User: How does this 90-residue minibinder sit on its target, the SCP domain of human C-type lectin domain family 18 member C?

Target: LSLHNRLRSWVQPPAADMRRLDWSDSLAQLAQARAALCGIPTPSLASGLWRTLQVGWNMQLLPAGLASFVEVVSLWFAEGQRYSHAAGECARNATCTHYTQLVWATSSQLGCGRHLCSAGQAAIEAFVCAY

Starting design: LSKRRKRLSLTFELGGEVFPVELEYPESPYVSVVAWQDGNKLVIAAVIGDEVQVAEVDLRGKSPEEVVRELREIMDDLDEMIEEINEALQ

Structure prediction before any mutation:
């Protein structure tokens, strides 16, 4: 949490409306649930009793034991070196989606989780933050 | 082959009294389910890839029996949703 807020305060150019994030246990539970899927994508379904909740995700799959959450969040922020706030664009052939989610000024809540995925021969670790 | 069912255990508070509930749903590699109480609402969330589907039970003015009944209706609908997903992605 504190790293997220520290990095958001360092955005260049500074955002006058950057909200401070507060921890959300419900978003942490959702992040943990997403991490448990270990990157498996599925199509969405809707029913009459259910509604879609809009959640912003940052997710990273890495070999188990390779990185801490601090390192993962730092990598997401580093995408900002290739992002233009004035143009609202990422550099050609670059990815900035983790960065743009991390610094989304109107976000006010954060929850994160991680899961060790034992898929076959290589152990993979999923890191997920929900906003 | 595997028709395993997962358990979803939660508690809810009505009038200062805590009630445990145990619910079941089909196991799926595509769906994670979590539940919590948010003030006067119980929230059940199904995480399906990047999408989150939520269903809520409003606790206000309800008996524990009514709350459990509504939870079971939600879980029956979830059961159907998960089975459709499992069949579609076999």
């Amino acid at each position: 949490l504190s790293l997220h807020n520290r990095l958001r305060s360092w955005v260049q150019p500074p955002a006058a409306d950057m909200r401070r994030l507060d921890w959300s246990d419900s978003l942490a539970q959702l992040a943990q649930a997403r991490a448990a899927l270990c990157g498996i994508p599925t199509p969405s379904l809707a029913s009459g009793l259910w509604r879609t909740l809009q959640v912003g995700w940052n997710m990273q799959l890495l070999p188990a034991g390779l990185a801490s959450f601090v390192e993962v969040v730092s990598l997401w922020f580093a995408e900002g070196q290739r992002y233009s706030h004035a143009a609202g664009e990422c550099a050609r052939n670059a990815t900035c989606t983790h960065y743009t989610q991390l610094v989304w000024a109107t976000s006010s809540q954060l929850g994160c989780g991680r899961h060790l995925c034992s898929a076959g021969q290589a152990a993979i670790e999923a890191f997920v933050c929900a906003y | 082959l595997s028709k395993r069912r997962k358990r979803l255990s939660l508690t809810f508070e009505l009038g200062g009294e805590v009630f445990p509930v145990e619910l079941e749903y089909p196991e799926s590699p595509y769906v994670s389910v979590v539940a919590w109480q948010d003030g006067n609402k119980l929230v059940i969330a199904a995480v399906i890839g990047d999408e989150v589907q939520v269903a809520e039970v409003d606790l206000r003015g309800k008996s524990p029996e009514e709350v459990v009944r509504e939870l079971r209706e939600i879980m029956d609908d979830l059961d159907e949703m998960i089975e459709e997903i499992n069949e579609a992605l076999q």

Expert: It has no reliable placement on the target. Every structure here is computed, and every verdict on binding comes from a prediction rather than a measurement.

User: What do W36Q in strand 3, E56D in strand 5 and L89F in the helix do together?

Expert: They are predicted to be harmless, but no help. The mutant also lacks a dependable pose, so there are no contacts to compare. The starting design remains the parent sequence.

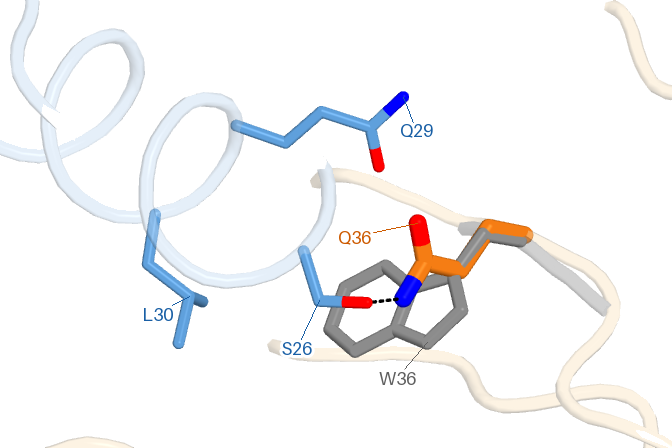
W36Q is shown with target Ser26, Gln29 and Leu30, with the old side chain gray, the new one orange and target residues blue. Throughout, dashed lines are the polar contacts of just the one model drawn; a bond that most other predictions lack is treated as absent in the text.

User: What about L78V, in the helix?

Expert: This mutant is a far better predicted binder and becomes the parent sequence. A defined pose appears, with binder Val78 against target Trp50. The shorter hydrophobic side chain may leave room for that large indole ring.

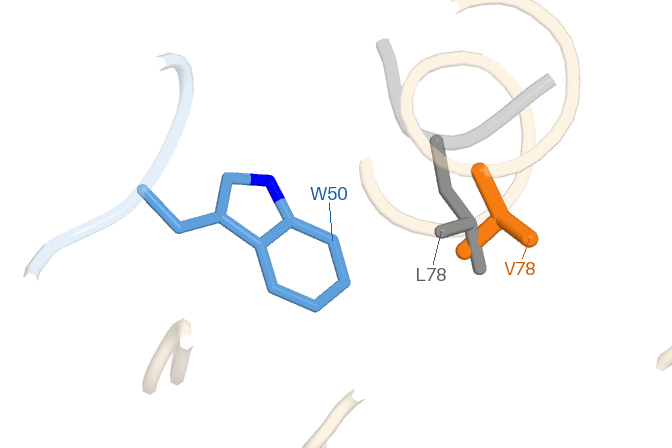
L78V is shown with target Trp50.

User: And L14H in strand 1, Q53L in strand 5 and E80R in the helix?

Expert: They are predicted to be harmful and are dropped. Binder position 14 makes no consistent contact either way. Binder Leu53 keeps glutamine's contact with target Trp50 and adds Ser47, while binder Arg80 loses a faint contact with target Leu49. Elsewhere, target Trp50 loses its packing with binder Ala46 and hydrogen bond with Asp77, and binder Met81 leaves target Leu49. No single substitution can be blamed.

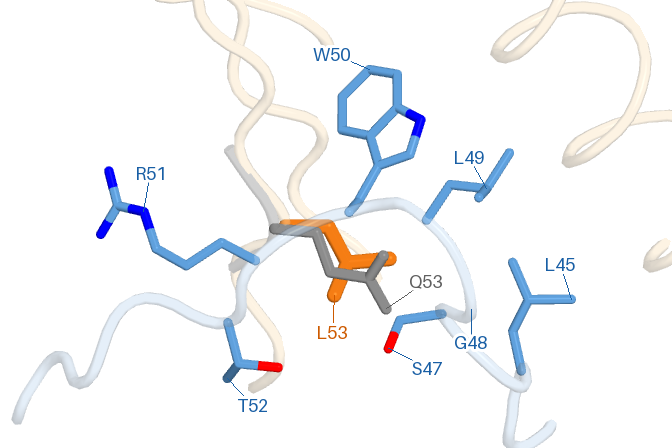
Q53L is shown with target Ser47, Trp50 and Thr52.

User: How does A55M, in strand 5, fare?

Expert: It is a poorer predicted binder, so the parent sequence stays. Alanine touches target Trp50, and methionine reaches Leu49 too. Despite new contacts with target Thr42 and Thr52 elsewhere, Trp50 loses its packing with binder Ile44 and Ala46 and its hydrogen bond with Asp77. In this background, the longer side chain may disturb the fit around the ring.

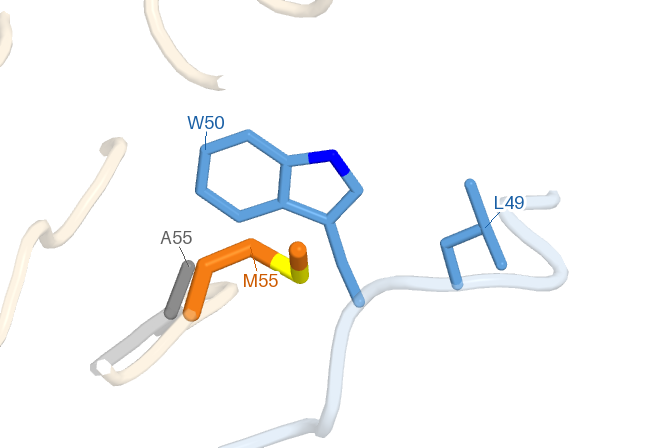
A55M is shown with target Leu49 and Trp50.

User: What does W36F do?

Expert: By the model, it makes binding less likely, and it is not kept. Binder Trp36 covers Ser26, Gln29 and Leu30 on a target helix, whereas phenylalanine misses Leu30. The larger ring may suit this surface better, though contacts also shift elsewhere, with binder Ser32 leaving target Leu37.

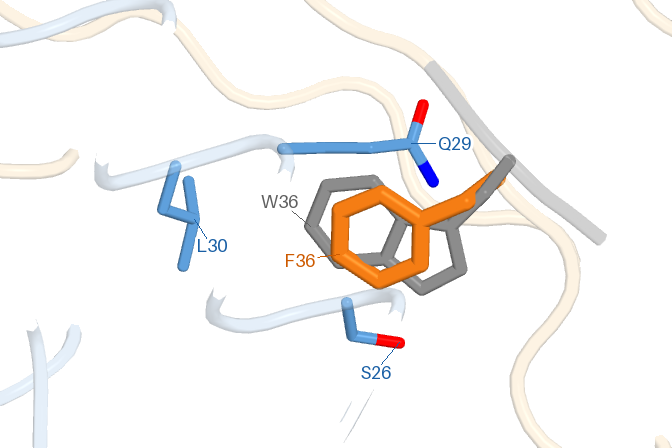
W36F is shown with target Ser26, Gln29 and Leu30.

User: And A45M in strand 4, with A55Q and E80M?

Expert: This is a far poorer predicted binder and is discarded. In the parent sequence, Ala45 grazes target Leu30 and Trp50, Ala55 rests on that tryptophan, and Glu80 brushes target Leu49. The mutant cannot be placed reliably. Enlarging both alanines might crowd target Trp50.

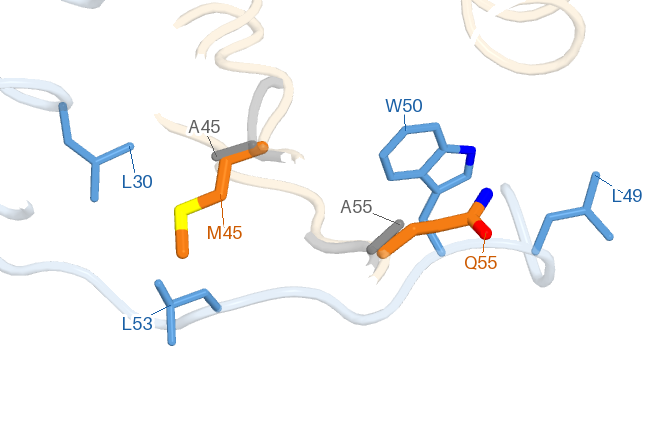
A45M and A55Q are shown with target Leu30, Leu49 and Trp50.

User: What happens with V54Q in strand 5, plus E56D and E80S?

Expert: The set is predicted to be harmful and is left behind. Binder Gln54 keeps valine's backbone hydrogen bond to target Arg51 and contact with target Leu53, but stops packing against the arginine. Binder Asp56 preserves the salt bridge to it, while Ser80 loses the slight touch on target Leu49. Binder Lys41 also approaches target Arg51, a possible repulsion, and target Trp50 loses contacts.

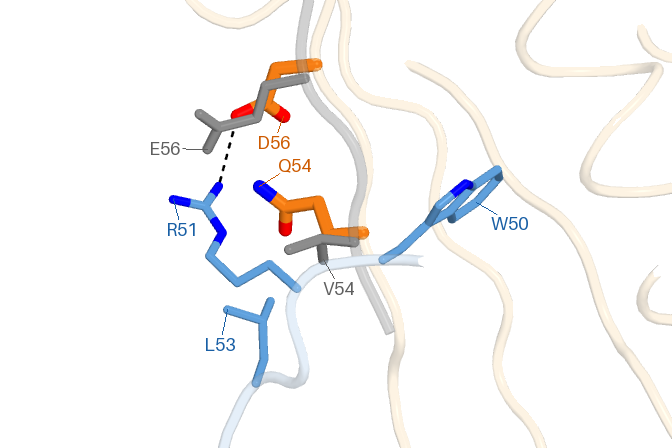
V54Q and E56D are shown with target Trp50, Arg51 and Leu53.

User: How about W36Y and A55L, with V47W in strand 4?

Expert: By the model, this mutant is far less likely to bind, so the parent sequence stands. No trustworthy pose remains. Binder Val47 ordinarily sits against target Ala33, Arg34 and Trp57, where tryptophan may be too bulky. The other substitutions also alter residues touching the target helix and Trp50, so the cause is unresolved.

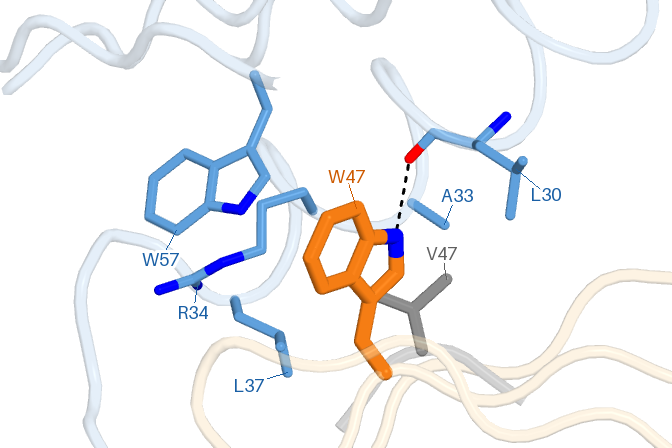
V47W is shown with target Ala33, Arg34 and Trp57.

User: And S32Q in strand 3, with E51Q and Q53L in strand 5?

Expert: They are predicted to be helpful, and all enter the parent sequence. Binder Gln32 gives up serine's hydrogen bond to the target Ala33 backbone, but touches Ala36 as well as Ala33 and Leu37. Binder Gln51 trades a marginal contact with target Thr52 for a hydrogen bond to the target Leu45 backbone. Binder Leu53 keeps target Trp50 and adds Thr52. Together these gains may outweigh the losses, which include binder Glu84's hydrogen bond to target Ser47.

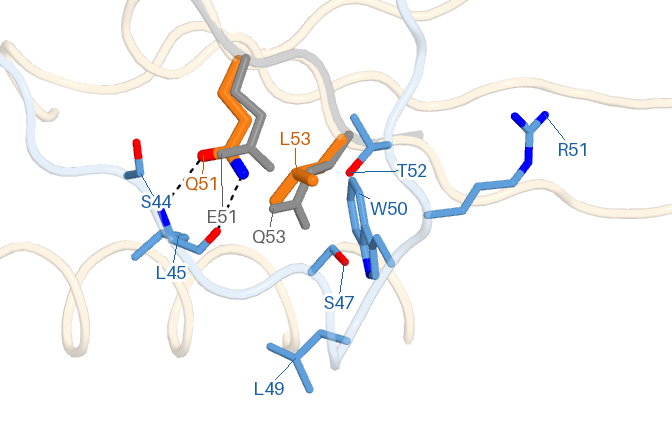
Q53L and E51Q are shown with target Leu45, Trp50 and Thr52.

User: What of G49T in a loop, with V54L and E56D?

Expert: The mutant is a much poorer predicted binder, has no dependable pose and is dropped. In the parent sequence, the Gly49 backbone hydrogen-bonds to target Arg34, while Val54 and Glu56 hold target Arg51. The loop may need glycine's backbone freedom, but no mutant isolates that.

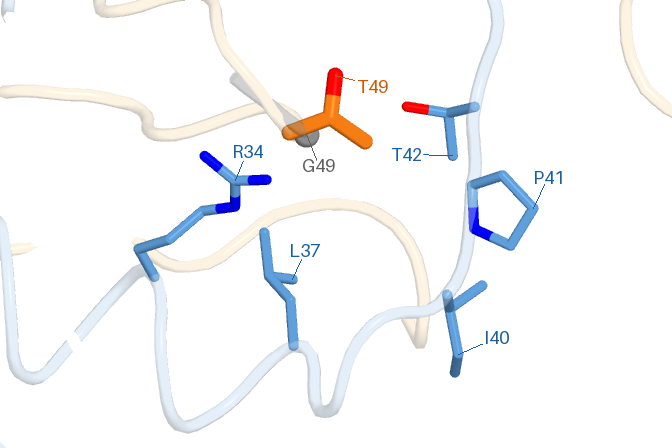
G49T is shown with target Arg34, Leu37 and Thr42.

User: What about A35P in strand 3, with V52A and L53Q in strand 5?

Expert: They are predicted to be harmless, with no real gain, and are not kept. Binder Pro35 skims target Gln29 as alanine does. Binder Ala52 retains the backbone hydrogen bond with target Leu53 but loses valine's packing against target Leu53, Val55 and Trp57. Binder Gln53 keeps target Trp50 but loses Thr52. New contacts with target Thr42, Ala46 and Leu49 may compensate.

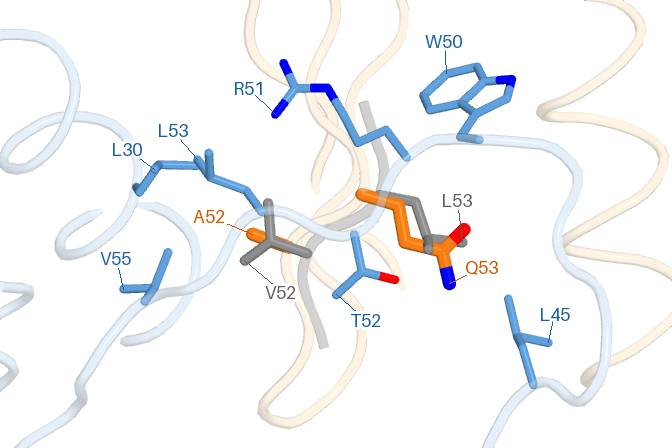
V52A and L53Q are shown with target Trp50, Thr52, Leu53 and Val55.

User: And D50E in a loop, A55M, and A88L in the helix?

Expert: This is a slightly better predicted binder and the new parent sequence. Binder Glu50 keeps the backbone hydrogen bond to target Trp57, now packs against it and target Arg34, and forms a salt bridge with that arginine. Binder Met55 and Leu88 touch target Trp50 and Pro43 respectively, as the alanines do. Binder Ala46 loses its packing, and Gly49 and Asp77 their hydrogen bonds. Glutamate's longer reach may offset a cost from A55M, which is predicted to be harmful alone in the earlier background.

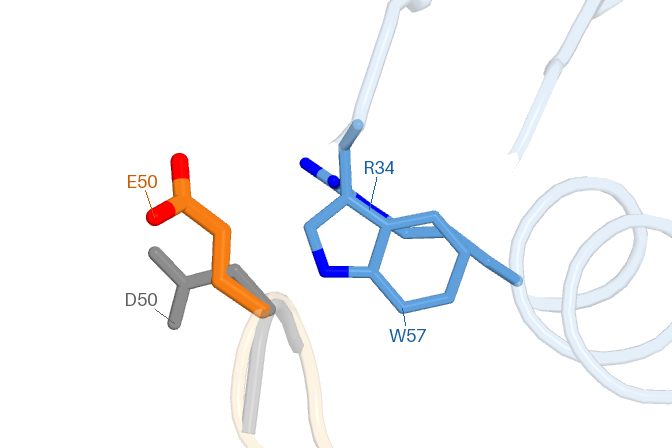
D50E is shown with target Arg34 and Trp57.

User: What does V54T do?

Expert: By the model, the mutant is about as likely to bind, and valine stays. Threonine, similarly branched, keeps the backbone bond with target Arg51 and contact with target Leu53, but loses packing on the arginine. Target Arg34 loses its salt bridge with binder Glu50 and regains its bond with Gly49.

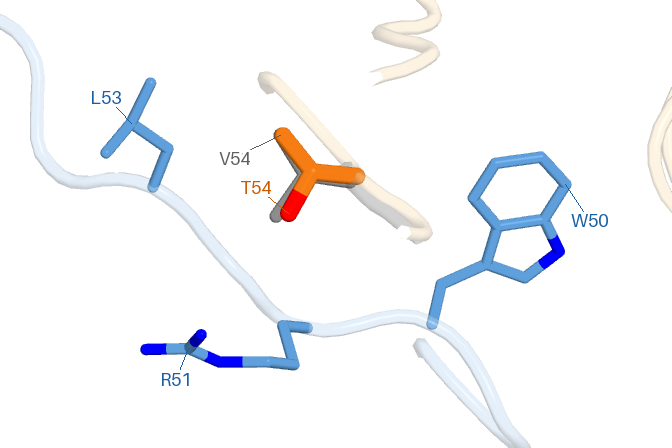
V54T is shown with target Trp50, Arg51 and Leu53.

User: And Q32D, V52L and L53I?

Expert: They are predicted to be very harmful, leave no reliable pose and are discarded. Aspartate puts a charge where binder Gln32 meets the target's nonpolar Ala33, Ala36 and Leu37. The other substitutions reshape side chains lying against target Val55 and Trp50, among others. Any of these could contribute.

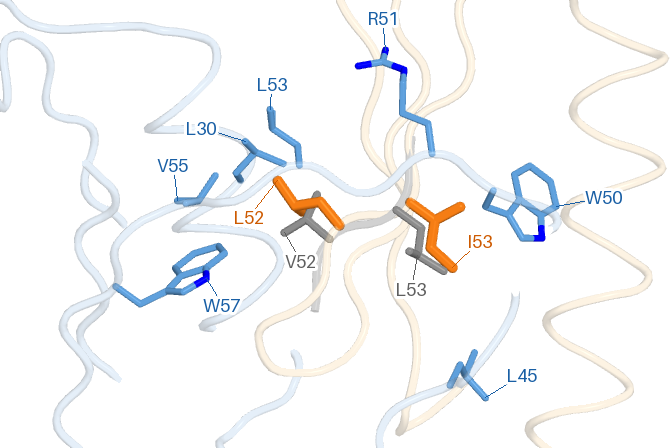
V52L and L53I are shown with target Trp50, Leu53, Val55 and Trp57.

User: Which design comes out best, and what does this target want?

Expert: The best carries S32Q, D50E, E51Q, Q53L, A55M, L78V and A88L: LSKRRKRLSLTFELGGEVFPVELEYPESPYVQVVAWQDGNKLVIAAVIGEQVLVMEVDLRGKSPEEVVRELREIMDDVDEMIEEINELLQ

It is a far better predicted binder than the start, with moderate confidence in its interface.

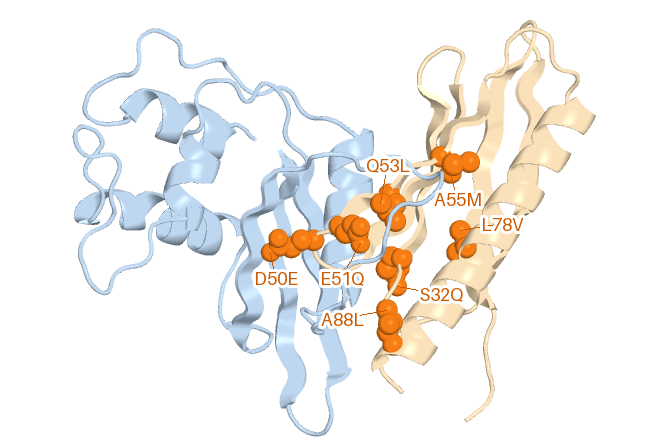
The final complex is shown with the target pale blue, the binder pale orange and side chains that differ from the start as orange spheres.

The predictions favor a mostly hydrophobic cradle for target Trp50, including binder Ile44, Leu53, Met55, Ile74, Val78 and Met81. Single substitutions support valine over leucine at binder position 78, and tryptophan over phenylalanine at 36, against the target helix.

Binder Val52 and Val54 pair backbone to backbone with target Leu53 and Arg51, with threonine tolerated at 54, and binder Glu56 complements the arginine's charge. Binder Gln32, Glu50, Gln51 and Leu53 are favored only as parts of combinations.

The predictions disfavor enlarging binder Ala55 to methionine alone, and combinations that add bulk at binder positions 45 or 47, replace Gly49 or put an acid at 32, though individual blame within those sets is uncertain.